Designing a nanobody against an antibiotic biosynthesis monooxygenase

The surface this nanobody covers is a mostly helical patch with an adjoining loop, where hydrophobic side chains lie among charged and polar ones. It belongs to the target, an antibiotic biosynthesis monooxygenase from Pseudomonadota.

Target sequence: MIYEIALLPVHKEYVERFSCAFAEVALLLSRAKGYGGHLLARGVETPELFNLIVRWESLEDHTPGFEASEDHLTFMTGLQKYFSEEPRVYHIEGEGESFDTDDDMSSAVRTGNASASRGLWR

Starting nanobody sequence: EVQLVESGGGLVQPGGSLTLSCAASGFPVSSSVLAWYRQAPGKKRELVAGIYFYGFSSYMDSVKGRFTISRDNAKNSVYLQMNSLRAEDTAVYYCAAPADDEDYTPYWGQGTLVTVSS

Predicted structure:
Amino acid sequence: MIYEIALLPVHKEYVERFSCAFAEVALLLSRAKGYGGHLLARGVETPELFNLIVRWESLEDHTPGFEASEDHLTFMTGLQKYFSEEPRVYHIEGEGESFDTDDDMSSAVRTGNASASRGLWR
Amino acid sequence: EVQLVESGGGLVQPGGSLTLSCAASGFPVSSSVLAWYRQAPGKKRELVAGIYFYGFSSYMDSVKGRFTISRDNAKNSVYLQMNSLRAEDTAVYYCAAPADDEDYTPYWGQGTLVTVSS
């Protein structure tokens, strides 16, 4: 399983609006071939640095697949005004997840605690 | 007013090379997404290559390794270097800049004809 990690530096004046701006173009990402879900997360230490994590069935589905598409052109055109500098993108490979899910939270009452996922999807 | 003016098209033999130019006015290419499209007779217009404001470039599979998109910020221009040309590359080539409006409707140039024939 391939995960795209995109570090998205956003102008400070747009930090509160960026999630809504992303939502307006998110369909262009979510309809891509090989798309398996995403998380858009705001930095804790650096709130203007958003992290976009995208699950892809293969590296080729993201690059060159999505990146060479008209949807990617439109997606980035819709977001460009929010970026304070060049986004940084890299990929990691994982065999699976070891996070508790929200479905496990109800059964965790017997054990006392459950941990929240960092936003990796199921 | 946004304008895109293509040039550099012509007749070339298979295996030959051409450089297409797109002169932009009304906006800086340094902070924009730009693309080259082509349309062969009787076919739909297709995306050939894109270049992003941070220097990333993308290509359709059939031109990868043969075509190179590039940008010259001082001339406010975008180029498409086409090498190892094939008959199937024959088309009108268009420069496009997606507008940052509600519909993201592209601005298009008038096109430049590339003919690859022996």

Every structure and outcome here is computed, and no binding has been measured. Residues are numbered sequentially along each chain rather than by an antibody scheme. The binder meets the target with its three variable loops, CDR1 to CDR3, and part of its framework. Each design is made from, and compared with, the best so far, called the incumbent.

What would you expect if p.Ser31Asn were applied to the binder's CDR1?

Prediction: Expect far weaker binding. Ser31 only grazes the target's Gln80, yet with asparagine the binder has no reliably modelled position. So faint a contact does not explain so large a loss. The starting design remains the incumbent.

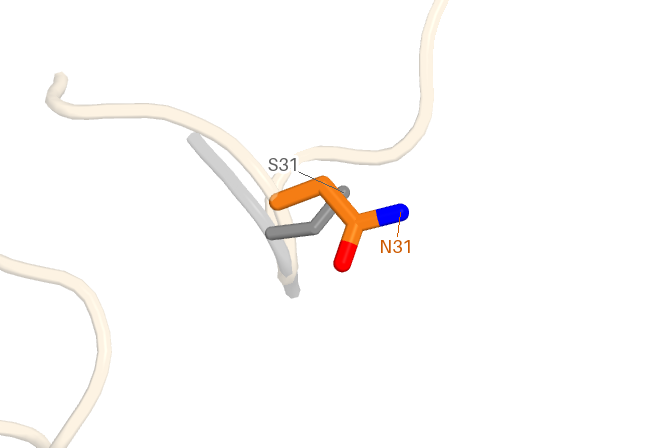
The p.Ser31Asn design is laid onto the earlier pose, with the old side chain gray and the new one orange; target residues, blue in close-ups, are too distant to appear here. In every panel, a dashed line is a polar contact in that particular model; the text counts only contacts that most of the models share.

In your opinion, does p.Ser58Arg, in CDR2, push affinity up or down?

Prediction: Down, by a long way. Ser58 hydrogen-bonds to the backbone of the target's Glu67 and rests against its Ala68. Arginine yields no trustworthy complex, perhaps because it is too long for a spot so near the target's backbone. The change is dropped.

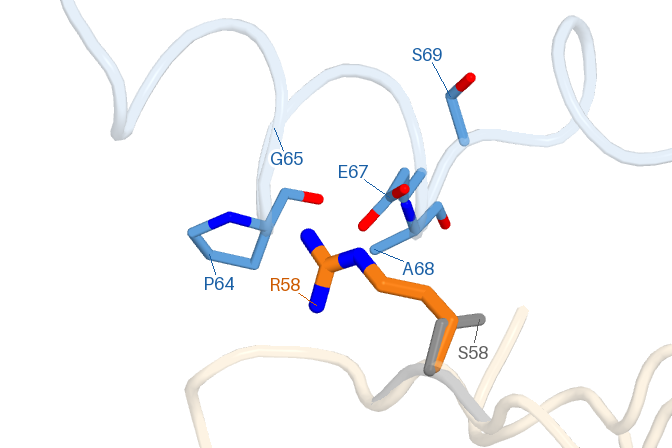
The p.Ser58Arg design is overlaid on the earlier pose, near target residues Pro64, Glu67, Ala68 and Ser69.

Could p.Val33Thr/p.Phe53Lys cost the binder some of its grip?

Prediction: Yes, the grip loosens greatly. Val33 in CDR1 lies against the target's Leu73, and Phe53 in CDR2 against the target's Gln80 and Phe83. With both hydrophobic side chains made polar, the binder cannot be placed with confidence. Neither change can be blamed individually, and the incumbent stays.

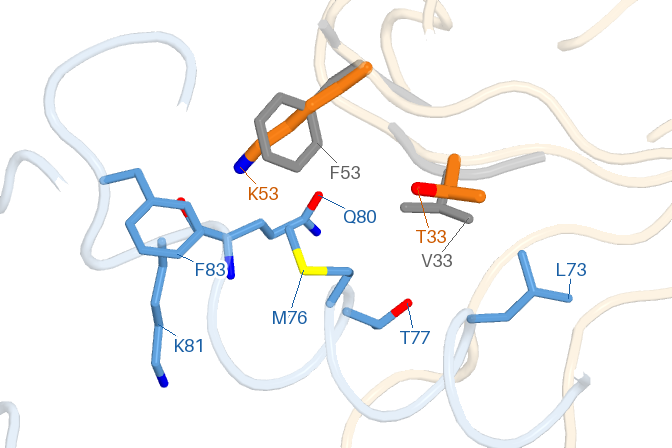
The p.Val33Thr/p.Phe53Lys design is overlaid on the earlier pose, with target residues including Leu73, Thr77, Gln80 and Phe83.

Does p.Ser31Thr/p.Tyr52Phe leave binding intact?

Prediction: No, it impairs binding severely, and no dependable complex emerges. Tyr52 in CDR2 nestles against the target's His72, Leu73 and Met76 and hydrogen-bonds to that histidine. Phenylalanine lacks the hydroxyl for this bond, though the change at binder position 31 may also matter. Both are discarded.

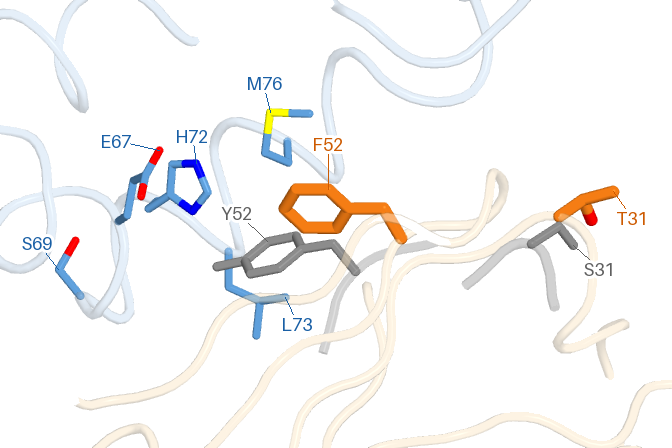
The changes p.Ser31Thr/p.Tyr52Phe appear with target residues Glu67, Ser69, His72, Leu73 and Met76.

If the binder carried p.Phe53Tyr/p.Asp100Gly, would its binding get stronger?

Prediction: No, it would weaken sharply. Tyrosine adds a hydroxyl to the ring beside the target's Gln80 and Phe83, while glycine removes a CDR3 side chain that brushes the target's Thr77 and Lys81. A more flexible loop could be the trouble, but the new pose is too uncertain to tell. The incumbent stands.

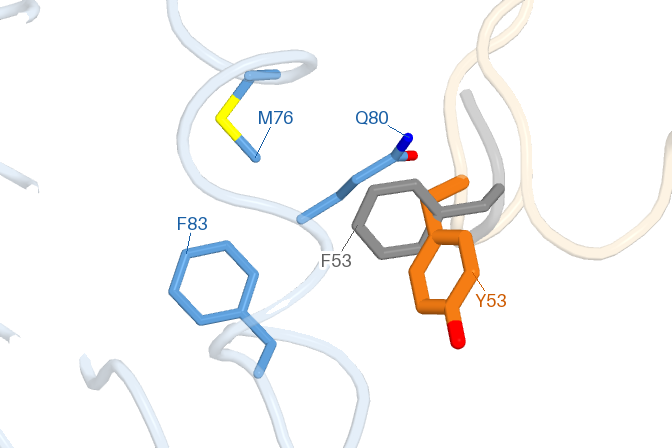
The p.Phe53Tyr change is overlaid on the earlier pose beside target residues Met76, Gln80 and Phe83.

What would you expect from p.Tyr54Phe/p.Phe56Arg, both in CDR2?

Prediction: Expect stronger binding. Tyr54 touches the target's Met76, Glu86 and Pro87; without the hydroxyl, the ring leaves the methionine and lies along the target's loop at Phe83, Glu85, Glu86 and Pro87. At binder position 56, a ring leaning on the target's Glu67 gives way to an arginine that forms a salt bridge with it.

Nearby, the binder's Val33 reaches the target's Thr77, and the binder's Phe53 trades contact with the target's Phe83 for a backbone hydrogen bond to Gln80. A better-seated ring, the charge pairing or both may account for the gain. This design becomes the incumbent.

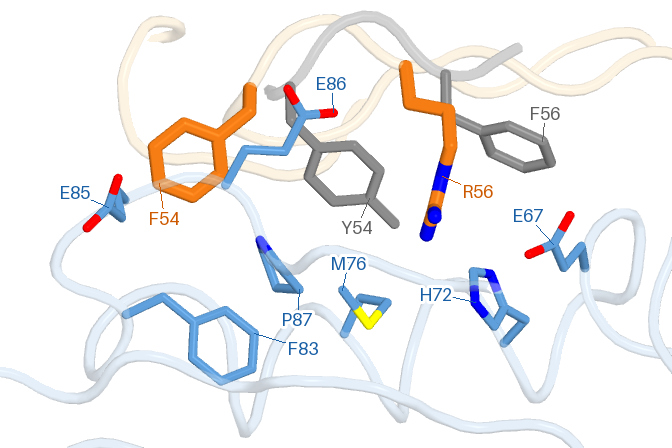
The changes p.Tyr54Phe/p.Phe56Arg appear with target residues including Glu67, Met76, Phe83, Glu85, Glu86 and Pro87.

Which way do you think p.Asp100Ala, in CDR3, moves affinity?

Prediction: Neither direction, it seems. In this incumbent, Asp100 touches the target's Thr77 and forms a salt bridge with its Lys81; alanine keeps only the first contact. Other contacts shift, with the binder's Tyr104 leaving the target's Val25 for Leu28 and a hydrogen bond to the Glu24 backbone, which may offset the loss. The change is not kept.

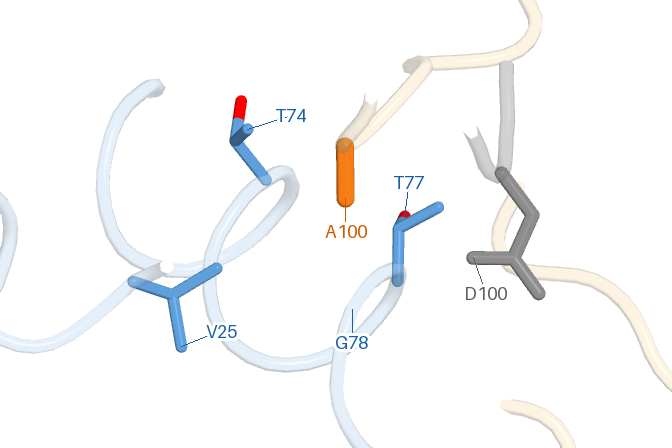
The p.Asp100Ala change appears with target residues Val25, Thr74, Thr77 and Gly78, the old binder laid onto the new pose.

Could p.Phe53Lys on its own loosen the binder's grip?

Prediction: No, the grip tightens. Like phenylalanine, lysine lies against the target's Gln80 and hydrogen-bonds to it through the backbone, and now the binder's Ser31 backbone bonds to that glutamine too. Having already lost touch with the target's Phe83, the ring may have become dispensable. Lys53 joins the incumbent, although it belonged to a losing pair on the starting design.

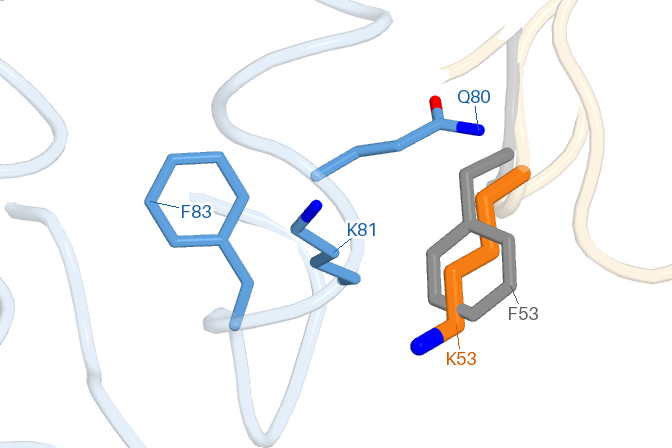
The p.Phe53Lys change is shown beside target residues Gln80, Lys81 and Phe83.

Does p.Glu102Asp/p.Tyr104Trp, in CDR3, leave binding intact?

Prediction: No, it impairs binding. Tyr104 covers the target's Val25, Thr74, Thr77 and Gly78, whereas the bulkier tryptophan meets Leu73 and Thr74. The binder's Glu102 has no lasting contact, but Asp102 pairs with the target's Lys81 as the binder's Asp100 loses it. The salt bridge thus merely changes hands, and the binder's Val33 also slips off the target's Met76. Neither change is kept.

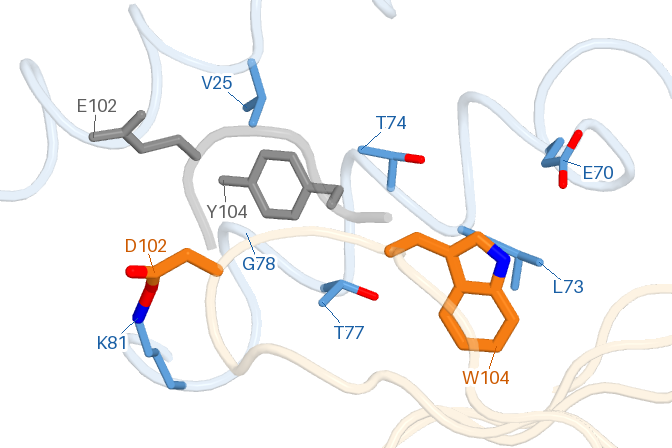
The changes p.Glu102Asp/p.Tyr104Trp appear with target residues including Val25, Leu73, Thr74, Thr77 and Lys81.

If the binder carried p.Val33Thr/p.Asp100Ala, would it bind more strongly?

Prediction: No, binding would weaken instead. Val33 now sits against the target's Leu73, Met76 and Thr77; threonine keeps Leu73 and hydrogen-bonds to Thr77 and Gln80. Alanine gives up the salt bridge to the target's Lys81, and the binder's Ser31 loses its backbone bond. The new bonds apparently do not cover these losses, and the incumbent stays.

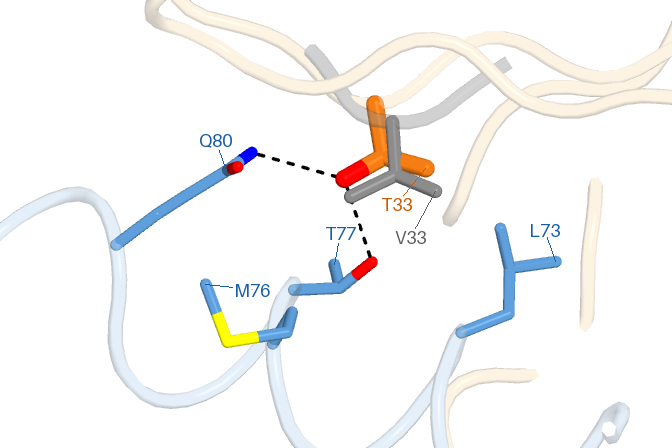
The p.Val33Thr change is shown among target residues Leu73, Met76, Thr77 and Gln80.

What would you expect if p.Ser32Lys/p.Lys53Arg were applied to the binder?

Prediction: Expect much weaker binding. Position 32 in CDR1 hardly reaches the target's Gln80 as either serine or lysine. Arg53 keeps the contacts of Lys53 and adds a hydrogen bond to that glutamine's backbone. However, the binder's Ser31 loses its backbone bond, its Val33 leaves the target's Met76, and its Asp100 no longer rests against the target's Lys81. The larger side chains may unsettle their neighbours, and both are dropped.

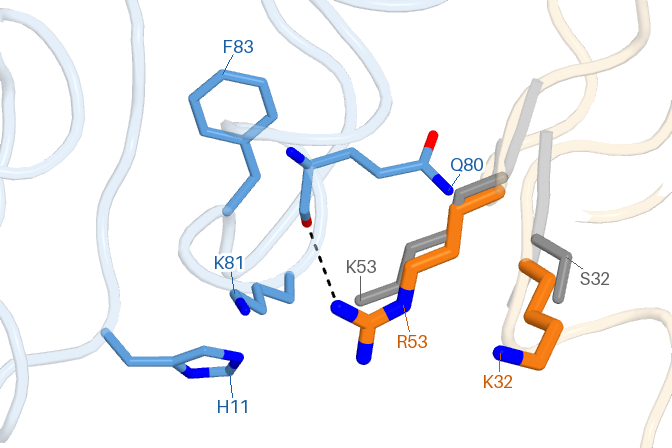
The changes p.Ser32Lys/p.Lys53Arg appear with target residues His11, Gln80, Lys81 and Phe83.

In your view, does p.Asp100Ala alone push affinity up or down, now that the binder has Lys53?

Prediction: Down. Asp100 both rests against the target's Lys81 and pairs with its charge, while alanine just skims the target's Thr77. This time no new contacts appear elsewhere, which may be why a previously neutral change now has a cost. Asp100 is retained.

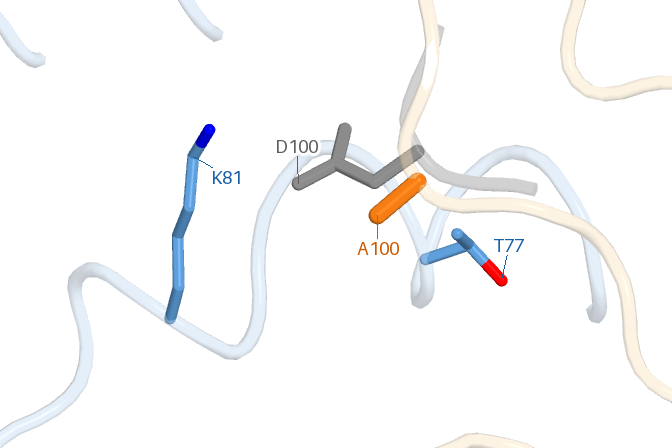
The p.Asp100Ala change is shown beside target residues Thr77 and Lys81.

Could p.Val33Thr by itself cost the binder some of its grip?

Prediction: No, the grip stays about as before. Threonine, similar in shape to valine, still touches the target's Leu73 and hydrogen-bonds to its Thr77 and Gln80. Those bonds seem to balance the lost contact with the target's Met76, the loss of the binder's Ser31 backbone bond, and the parting of the binder's Tyr104 from the target's Val25. The incumbent keeps valine.

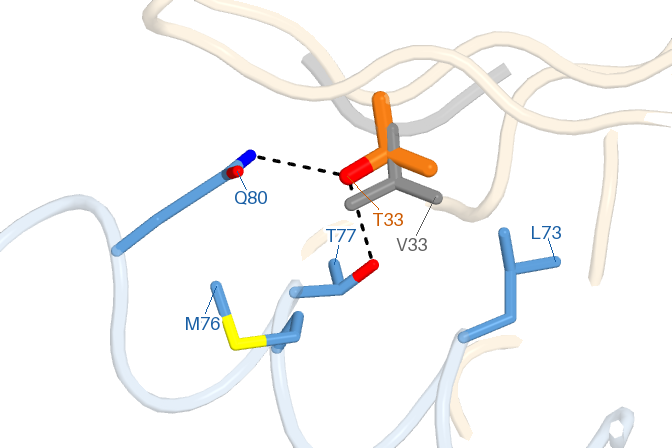
The single change p.Val33Thr appears with target residues Leu73, Met76, Thr77 and Gln80.

Does p.Phe54Lys leave binding intact?

Prediction: No, it impairs binding badly. Phe54 lies along the target's Phe83, Glu85 and Glu86. A positive charge might seem to suit the two glutamates, but lysine leaves the binder without a credible placement. This loop probably favors the broad face of a ring, and Phe54 stays.

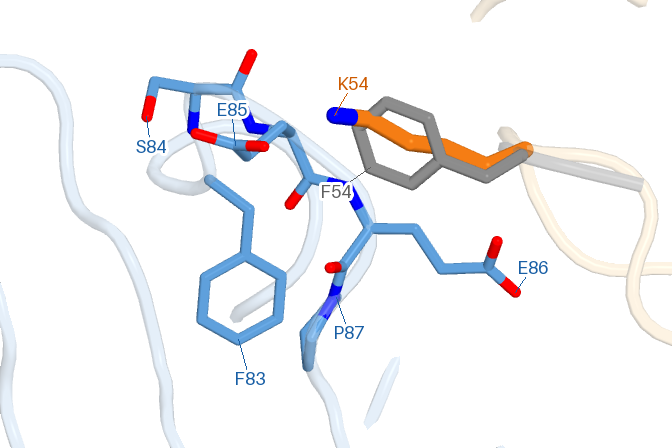
The p.Phe54Lys design is overlaid on the earlier pose beside target residues Phe83, Ser84, Glu85, Glu86 and Pro87.

If the binder carried p.Lys53His, would its binding get stronger?

Prediction: No, it would weaken greatly. Histidine touches the target's Gln80 and bonds to it through the backbone, just as lysine does. Elsewhere, the binder's Ser31 loses its bond to that glutamine and its Asp100 sits less snugly against the target's Lys81, as in the Arg53 design. These shifts may contribute but hardly explain the size of the drop. Lys53 remains.

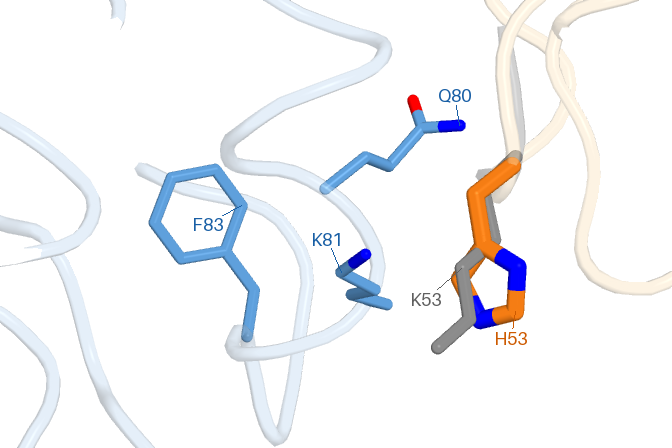
The p.Lys53His change is shown with target residues Gln80, Lys81 and Phe83.

What would you expect from p.Ser31His/p.Ala99Ser?

Prediction: Expect weaker binding. Ser31 has a backbone hydrogen bond to the target's Gln80, which histidine merely brushes. Position 99 in CDR3 grazes the target's Thr77 before and after, but its neighbour Asp100 stops resting against the target's Lys81. Either change could be responsible, and neither is carried forward.

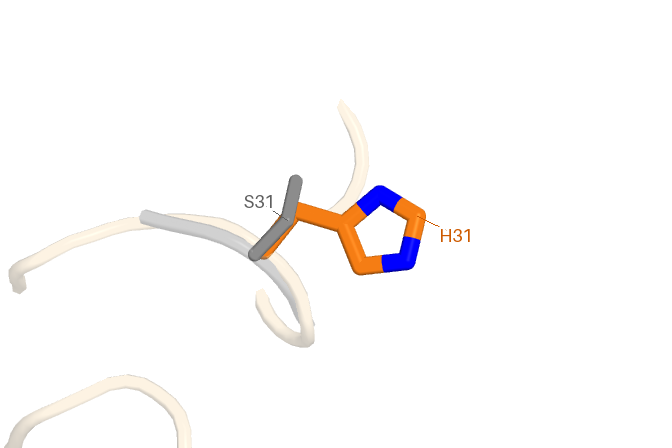
The p.Ser31His change is shown with no target residue near enough to be drawn.

Would you say p.Ser57Thr/p.Ser58Thr, in CDR2, pushes affinity up or down?

Prediction: Neither direction, it seems. Binder position 57 makes no lasting contact with either side chain. Thr58 gives up serine's hydrogen bond to the backbone of the target's Glu67 and only skims that residue and Ala68. This suggests that modest size matters more here than the bond itself. The incumbent is unchanged.

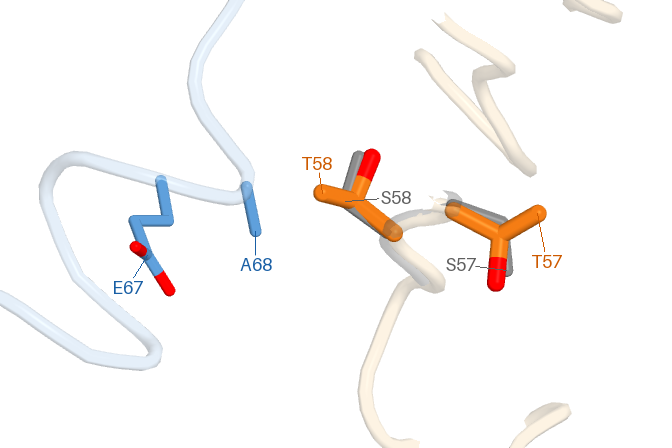
The changes p.Ser57Thr/p.Ser58Thr appear beside target residues Glu67 and Ala68.

The best design overall carries p.Phe53Lys/p.Tyr54Phe/p.Phe56Arg. It is predicted to bind far better than the starting nanobody, and its interface is modelled with confidence.

Final nanobody sequence: EVQLVESGGGLVQPGGSLTLSCAASGFPVSSSVLAWYRQAPGKKRELVAGIYKFGRSSYMDSVKGRFTISRDNAKNSVYLQMNSLRAEDTAVYYCAAPADDEDYTPYWGQGTLVTVSS

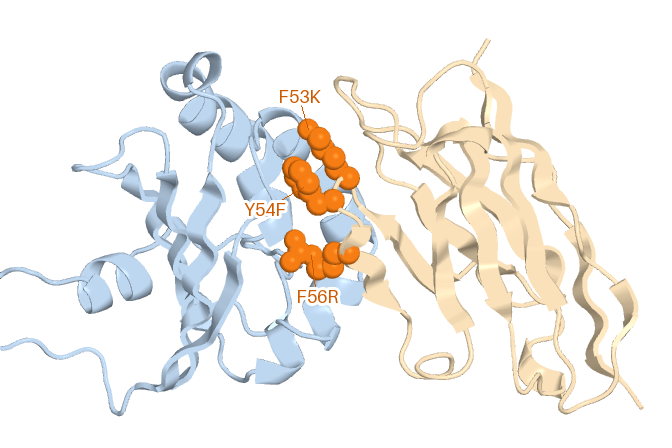
The whole final complex shows the target in pale blue and the binder in pale orange, with the side chains changed by p.Phe53Lys/p.Tyr54Phe/p.Phe56Arg as orange spheres.

The predictions favor a binder that surrounds the target's Leu73 with hydrophobic and aromatic side chains, here Val33, Ala35, Tyr37, Leu47 and Tyr52. The two tyrosines also hydrogen-bond to the target's Glu70 and His72, respectively, and threonine is tolerated at binder position 33. In CDR3, the favored arrangement has Pro98 on the target's Thr77, Tyr104 across its Val25, Thr74, Thr77 and Gly78, and the acidic Asp100 paired with its Lys81.

In CDR2, the predictions favor phenylalanine at 54 against the target's loop and a small side chain at 58. With Phe54 and Arg56 present, they prefer lysine at 53, where the backbones of both Lys53 and the binder's Ser31 bond to the target's Gln80. Arg56 is never tested alone, and its salt bridge to the target's Glu67 is not among the final contacts, so its own share is uncertain.

They disfavor lysine at binder position 54, arginine at 58, histidine at 53 and, once Lys53 is present, alanine at 100. Every design that replaces the binder's Ser31, Tyr52 or Tyr104 is also predicted to fare worse, though most carry a second change. A new hydrogen bond or salt bridge is therefore best judged together with the contacts lost around it.